Nanobody substitutions against a clostridial lipoyl-binding domain

The target is a lipoyl-binding domain-containing protein from Clostridia, and the sequence shown may be just one domain of it.

Target sequence: MAEIITMPRLGSTMKEGTIIEWLKKEGDHIDEGEELFVVETSKLTNEVESEVEGFLLKILAEAADEDADETAAIPCQSPVCIIGEKDEDISDLLEQCK

The binder is a 120-residue nanobody, numbered sequentially rather than by an antibody scheme.

Starting binder: DVQLVESGGGLVQPGGSLRLSCAASGDIFRIVYDGWYRQAPGKQRELVATIDNNGDTDYADSVKGRFTISRDNAKNTVYLQMNSLRPEDTAVYYCNALAFKRPTIMRLYWGQGTLVTVSS

Predicted complex (target, then binder):
């Protein structure tokens, strides 16, 4: 069953973060504990690990380039990707993510 | 895990009223959004009404002024008050919820449906 992964709160005062790199591609199998993407905030840069096993079905928040301004920041709890079973139909879930 | 259970469906005459309930139970961190949908025989499922975590509502044009969605956050229950029912409102009504199961993961949950029949 597909799940929406959201921007994690990496520190108690964190309100948003910028994804600077995806470490996986759409279609990749993801084990629990595998690194999915890199987040940068004003205080830290960390790899974010998957809490679930499955396939990376859709990246919802693309990585920002080096020149991205603060408008590339993603609020905590905002959707960033969908992980589920291989070739799972996620059309209902995608509609809800708008 | 999370379960949504609809209730309140039944047979009613045109012009009548029904109140549907959708109770959410299980390991819910936070509900973001609730919706009511309906599917008549041989038709695609269609949106009826939504309510978000701010209490903002939206309705399909076909039900505006007749149906009201509301939520009791203490009971994790969403309601659909259906007034001035018409035969074309006959359908299986489903609730859904977009909810966090933990702070970092959301999932879309669906109920099993409750039948509403509007007929003389």

The site joins the target's first strand (Glu3 to Thr6), nearby loop residues including Met1, Glu51 and Gln77, and a C-terminal helix bearing Asp92, Leu93, Glu95 and Gln96. The binder's CDR3 pairs with the strand and reaches the helix, which CDR1 and framework residues also touch.

All structures and outcomes here are computed, and none comes from an experiment. Each round makes substitutions in the running best and is compared with it; a variant is carried forward only if it ranks higher.

Round 1. What does Arg107→Lys do in CDR3? Prediction: the variant ranks lower. Arginine lies against target Met1 and Glu3 and forms a salt bridge with the latter, whereas lysine keeps only Met1. Arginine's longer reach and broader charged group probably matter here.

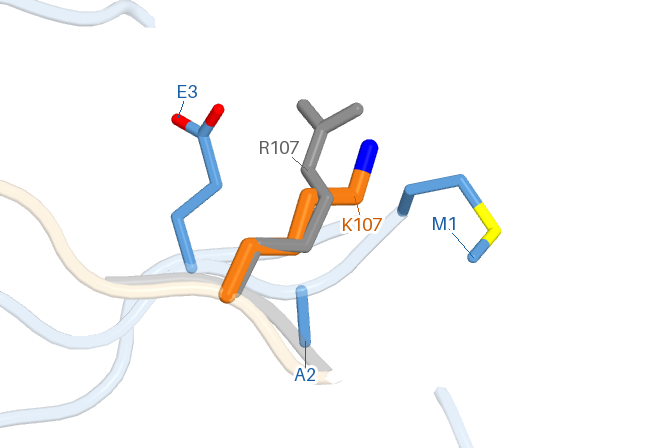
Arg107→Lys beside target Met1, Ala2 and Glu3, with the old side chain gray, the new one orange and target residues blue. These views use one predicted model apiece and draw its polar contacts as dashes; only those that persist from model to model count as bonds in the text.

Round 2. How does Leu98→Asn/Leu108→Tyr fare in CDR3? Prediction: the effect is strongly negative. Leu98 grazes target Ile4 and Gln96, and Leu108 rests on Asp92, Leu93 and Gln96. The variant cannot be placed reliably on the target. Replacing two leucines with more polar residues may disrupt packing, but neither can be singled out.

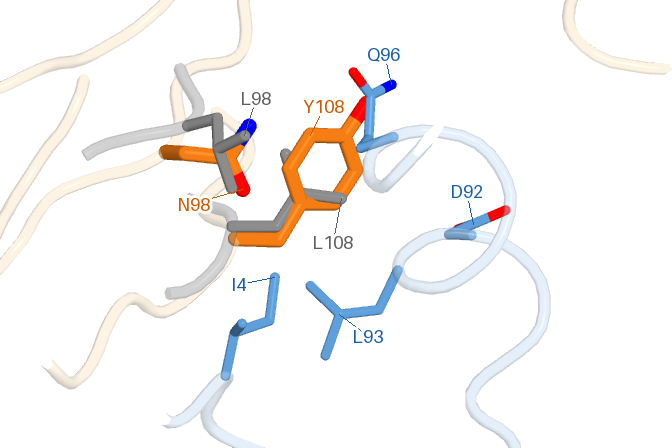
Leu98→Asn/Leu108→Tyr laid onto the earlier design's pose, with target Ile4, Asp92, Leu93 and Gln96.

Round 3. Does Asn54→Arg in CDR2 change anything? Prediction: the ranking holds about level. Neither side chain touches the target consistently, so the added charge has no evident partner there.

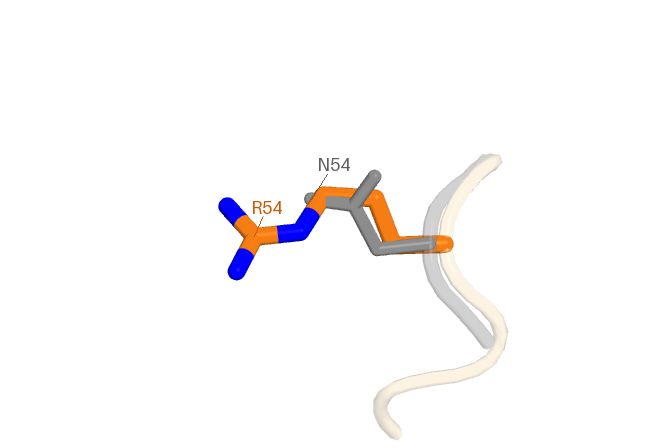
Asn54→Arg, with no target residue near enough to draw.

Round 4. What follows from Arg30→Ser/Thr57→Ile, in CDR1 and CDR2? Prediction: the effect is roughly neutral. Serine loses arginine's hydrogen bond to target Gln77, while the backbone of binder Pro103 gains one, perhaps compensating. Position 57 stays clear of the target.

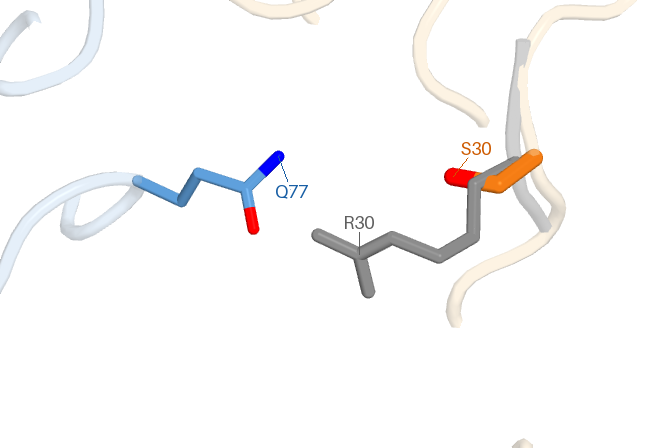
Arg30→Ser near target Gln77.

Round 5. What about Gly55→Leu in CDR2? Prediction: the variant ranks about the same. Like glycine, leucine makes no lasting target contact, so its hydrophobic surface adds no packing at the interface.

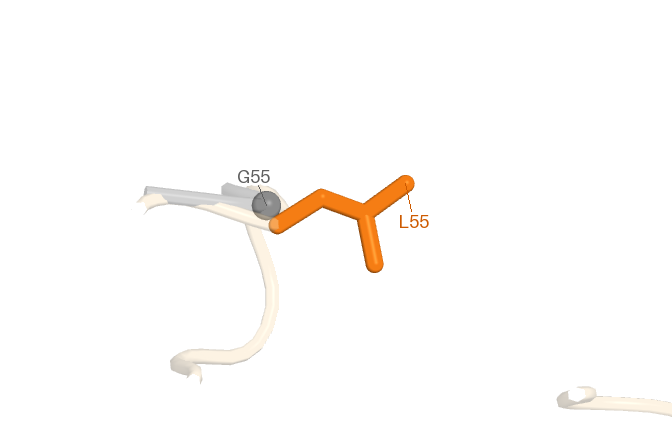
Gly55→Leu, with no target residue within drawing range.

Round 6. How does the calculation treat Arg102→Thr in CDR3? Prediction: it is favored and becomes the running best. Arginine's salt bridge with target Glu51 gives way to a faint threonine contact, and binder Pro103 gains a backbone hydrogen bond to Gln77. That bond also appears in round 4 without benefit, so the contacts do not fully explain the gain. A smaller residue may let the loop settle better.

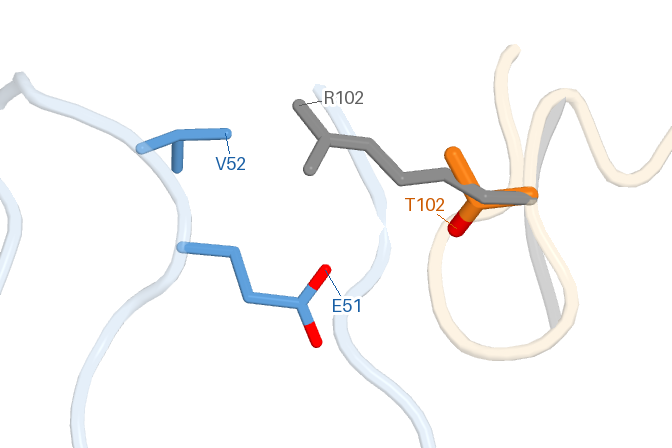
Arg102→Thr beside target Glu51 and Val52.

Round 7. What is the effect of Ile105→Val/Leu108→Gln in CDR3? Prediction: computed affinity falls. Valine keeps isoleucine's contacts with target Glu3 and Glu51 and adds Ile5. Glutamine hydrogen-bonds to Gln96 but loses leucine's packing on Asp92, while binder Thr102 gains a bond to Glu51. Polar contacts may be a poor trade for leucine's fit, though valine could share the cost.

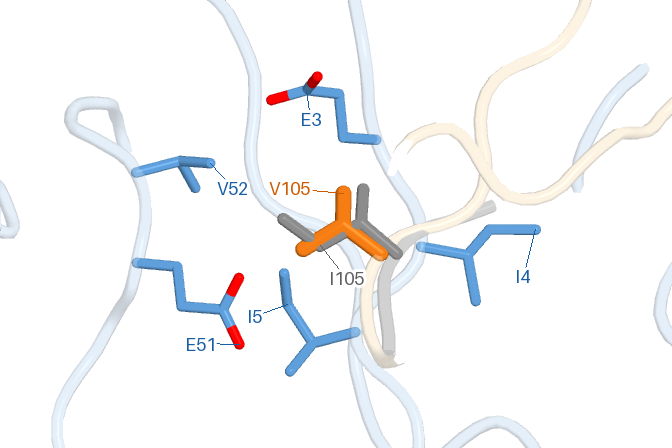
Ile105→Val among target Glu3, Ile4, Ile5, Glu51 and Val52.

Round 8. Where does Phe100→Thr/Pro103→Met in CDR3 lead? Prediction: the variant ranks far lower. Phe100 covers target Thr6 and Gln77, and the Pro103 backbone bonds to Gln77; without them, no dependable binding arrangement emerges. Losing the aromatic surface, proline's rigidity or both could be responsible.

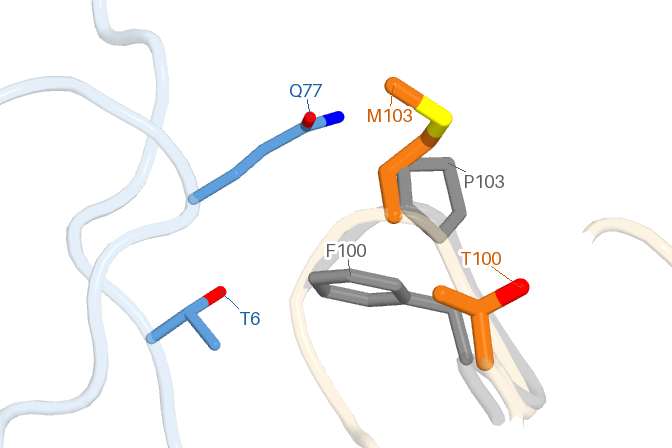
Phe100→Thr/Pro103→Met near target Thr6 and Gln77.

Round 9. Does Asn53→Asp in CDR2 matter? Prediction: the calculation shows no real preference. The position has no stable contact with the target before or after, which probably explains why a negative charge is tolerated.

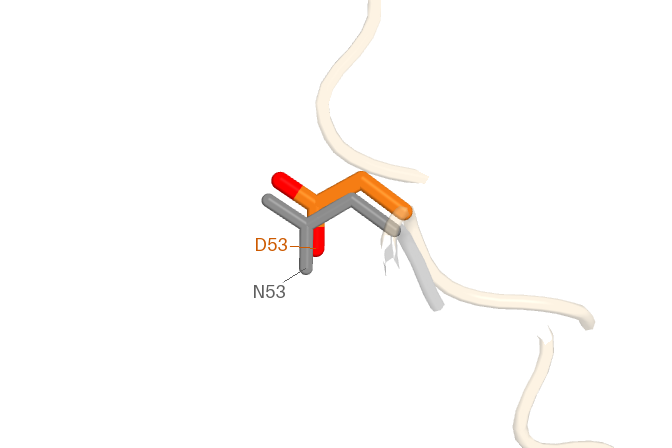
Asn53→Asp, with no target residue close enough to show.

Round 10. How does Tyr33→Thr/Ile105→His compare, in CDR1 and CDR3? Prediction: modelled affinity is about unchanged. Threonine only brushes target Gln96, where tyrosine packs, but binder Leu98 now leans on that residue. Histidine keeps Glu3 and Glu51 and adds Ile5, suggesting that position 105 accepts varied side chains.

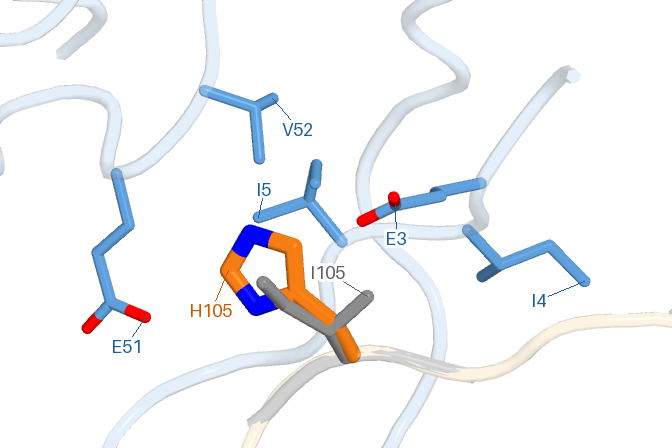
Ile105→His among target Glu3, Ile4, Ile5, Glu51 and Val52.

Round 11. What comes of Tyr33→Arg/Lys101→Arg, in CDR1 and CDR3? Prediction: the effect is positive, and both are carried forward. Arg33 keeps tyrosine's packing on target Gln96 and adds hydrogen bonds to the backbone of Gln96 and Lys98. A positive side chain plausibly suits the free carbonyls at a helix end. Arg101 retains the salt bridge with Glu3 and adds packing there. Binder Tyr37 shifts its hydrogen bond from Gln96 to Glu95, and binder Asn96 bonds to Gln96. Either substitution could contribute.

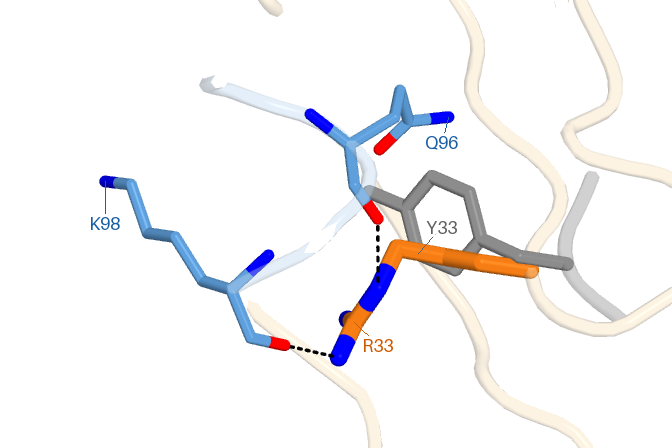
Tyr33→Arg beside target Gln96 and Lys98.

Round 12. What happens with Arg33→Glu? Prediction: the variant is disfavored. Glutamate cannot donate arginine's hydrogen bonds to the target backbone and scarcely reaches Gln96. Binder Tyr37 also loses Glu95, and binder Asn96 stops packing on Gln96. A negative charge seems ill suited to this acidic helix end.

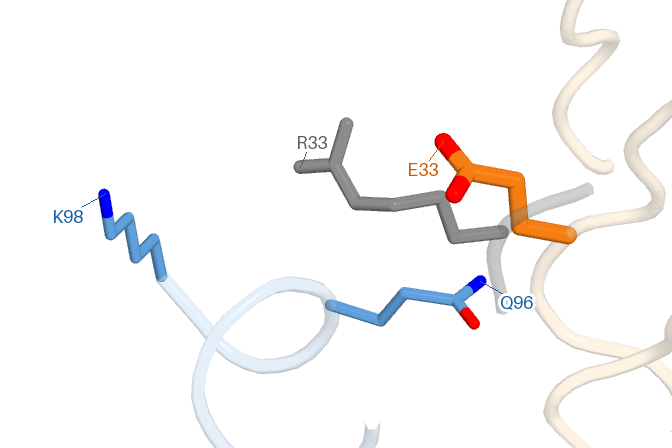
Arg33→Glu beside target Gln96 and Lys98.

Round 13. How does Arg33→Gln/Leu108→Phe rank? Prediction: it ranks much lower. Glutamine gives up the backbone bonds and only skims target Gln96, and binder Tyr37 returns from Glu95 to Gln96. Phenylalanine touches the same three helix residues as leucine, so the visible losses lie mainly around position 33, although the ring may also carry a cost.

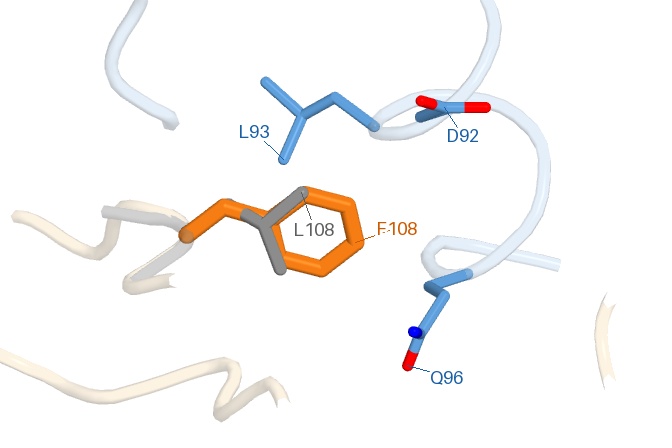
Leu108→Phe against target Asp92, Leu93 and Gln96.

Round 14. And Arg33→Lys/Leu108→Phe? Prediction: the effect is close to neutral. Lysine hydrogen-bonds to target Gln96 in place of arginine's backbone bonds, and phenylalanine again keeps leucine's partners. Binder Tyr37 trades Glu95 for Asp92 and Gln96. Only position 33 differs from round 13, so lysine clearly outranks glutamine here, probably through its charge and reach.

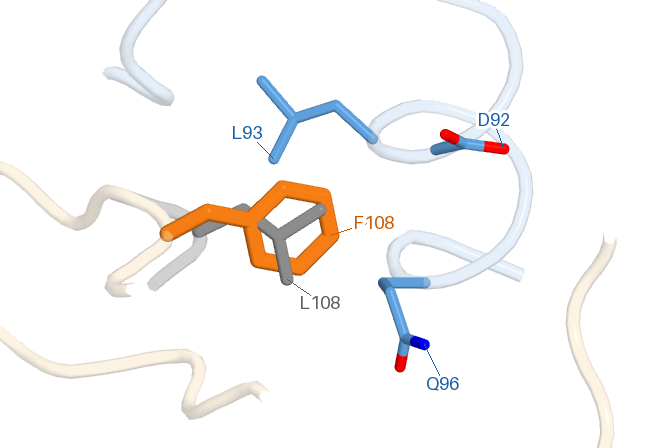
Leu108→Phe with target Asp92, Leu93 and Gln96.

Round 15. What does Asp34→Asn/Thr104→Met do, in CDR1 and CDR3? Prediction: the ranking hardly moves. Position 34 remains at the fringe of target Gln96. Methionine swaps threonine's hydrogen bond to Glu51 for packing on Ile5 and Glu51, keeping Pro8 and the backbone bonds to Thr6. Those bonds may matter more than the side chain. Binder Arg30 and Pro103 both release Gln77 with no net penalty.

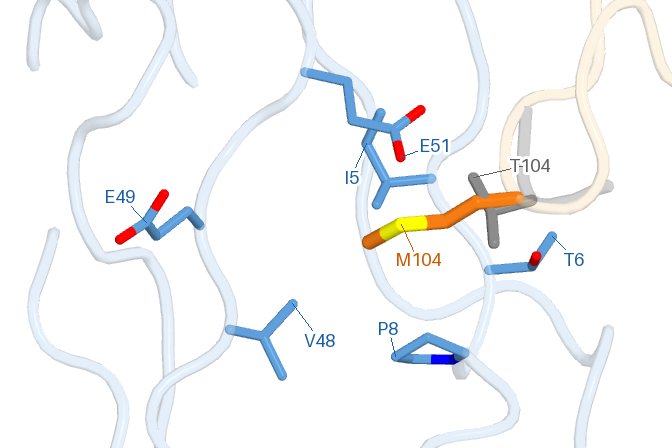
Thr104→Met among target Ile5, Thr6, Pro8, Val48, Glu49 and Glu51.

Round 16. What is the result of Arg33→Asp/Asp34→Thr in CDR1? Prediction: expected affinity falls. Both positions lose touch with the target, removing the bonds to Gln96 and Lys98, and binder Tyr37 leaves Glu95. This echoes the acidic residue in round 12, though Thr34 may contribute.

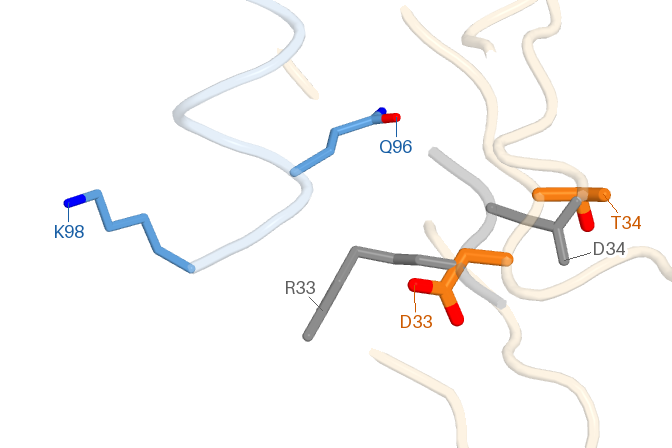
Arg33→Asp/Asp34→Thr near target Gln96 and Lys98.

Round 17. How does Leu108→Trp fare? Prediction: the calculation strongly disfavors it. Tryptophan keeps target Leu93 and Gln96 but loses Asp92. Binder Arg33 loses its bond to Lys98, and Tyr37 moves from Glu95 to Gln96. Since phenylalanine can be accommodated, the larger double ring may exceed the available room.

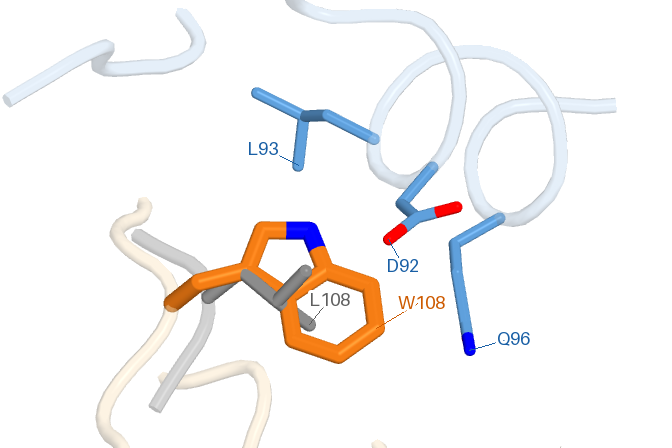
Leu108→Trp against target Asp92, Leu93 and Gln96.

Round 18. What about Phe29→Leu/Asn96→Thr, in CDR1 and CDR3? Prediction: modelled affinity rises, and this becomes the running best. Position 29 has no regular target contact either way. Threonine gives up asparagine's hydrogen bond and packing with target Gln96. Binder Arg33 gains another bond to Gln96 while losing its packing there and its bond to Lys98, and Tyr37 packs on Asp92 and bonds to its backbone. The smaller threonine may let these neighbors rearrange, but an indirect effect of Leu29 is also possible.

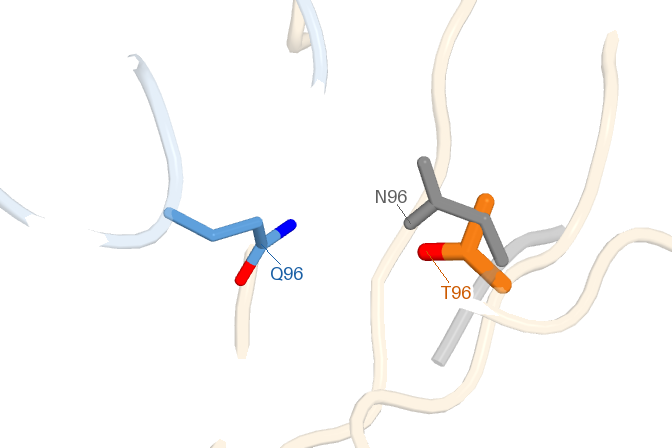
Asn96→Thr beside target Gln96.

Round 19. What does Ile105→Pro do in CDR3? Prediction: computed affinity falls sharply. Proline touches target Glu3, Ile5 and Glu51 just as isoleucine does, so its own contacts do not explain the drop. Binder Arg33 and Tyr37 each lose a bond to Gln96, while Thr96 gains one. Unlike valine or histidine, proline restricts the backbone and may strain the stretch that pairs with the target strand.

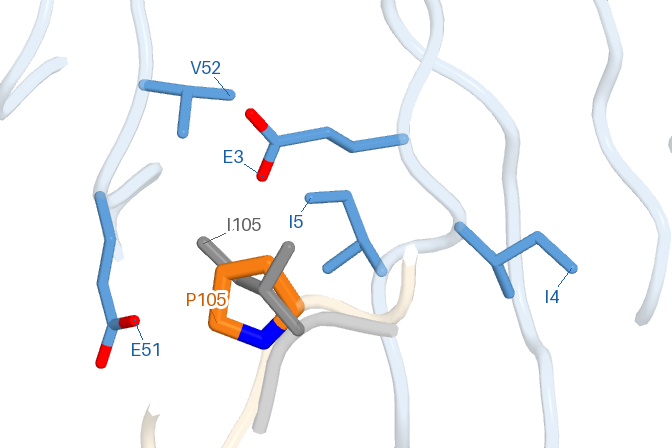
Ile105→Pro among target Glu3, Ile4, Ile5, Glu51 and Val52.

The overall best is the round 18 design, carrying Phe29→Leu/Tyr33→Arg/Asn96→Thr/Lys101→Arg/Arg102→Thr. It ranks far above the start, and its interface is predicted with confidence.

Final binder: DVQLVESGGGLVQPGGSLRLSCAASGDILRIVRDGWYRQAPGKQRELVATIDNNGDTDYADSVKGRFTISRDNAKNTVYLQMNSLRPEDTAVYYCTALAFRTPTIMRLYWGQGTLVTVSS

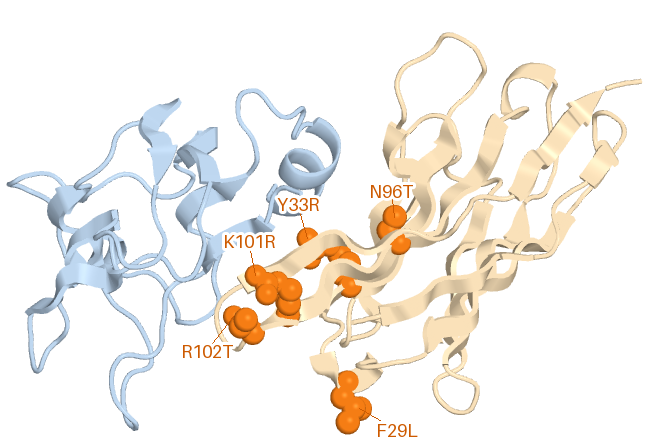
The final complex, with the target pale blue, the binder pale orange and side chains that differ from the start as orange spheres.

Along the target's first strand, the predictions favor a CDR3 whose positions 104 and 106 pair backbone to backbone with Thr6 and Ile4. Side chains at binder 104 and 105 have some freedom, but proline at 105 is strongly disfavored. Target Glu3 is best met by arginine at 107, with Arg101 alongside, and threonine outranks arginine at 102 despite the lost salt bridge. Binder Phe100 and Pro103, near target Gln77, are best kept, although they are tested only together.

At the helix, the predictions favor a long, positive hydrogen-bond donor at binder position 33 and leucine at 108, supported by framework Tyr37 and Arg45 at target Asp92. The best design also pairs Leu29 with Thr96. Acidic residues at 33 and tryptophan at 108 are to be avoided. Phenylalanine at 108 holds level only alongside Lys33, and variants with tyrosine or glutamine there rank lower, though each includes a second substitution. The CDR2 positions tried sit away from the target and offer no predicted gain.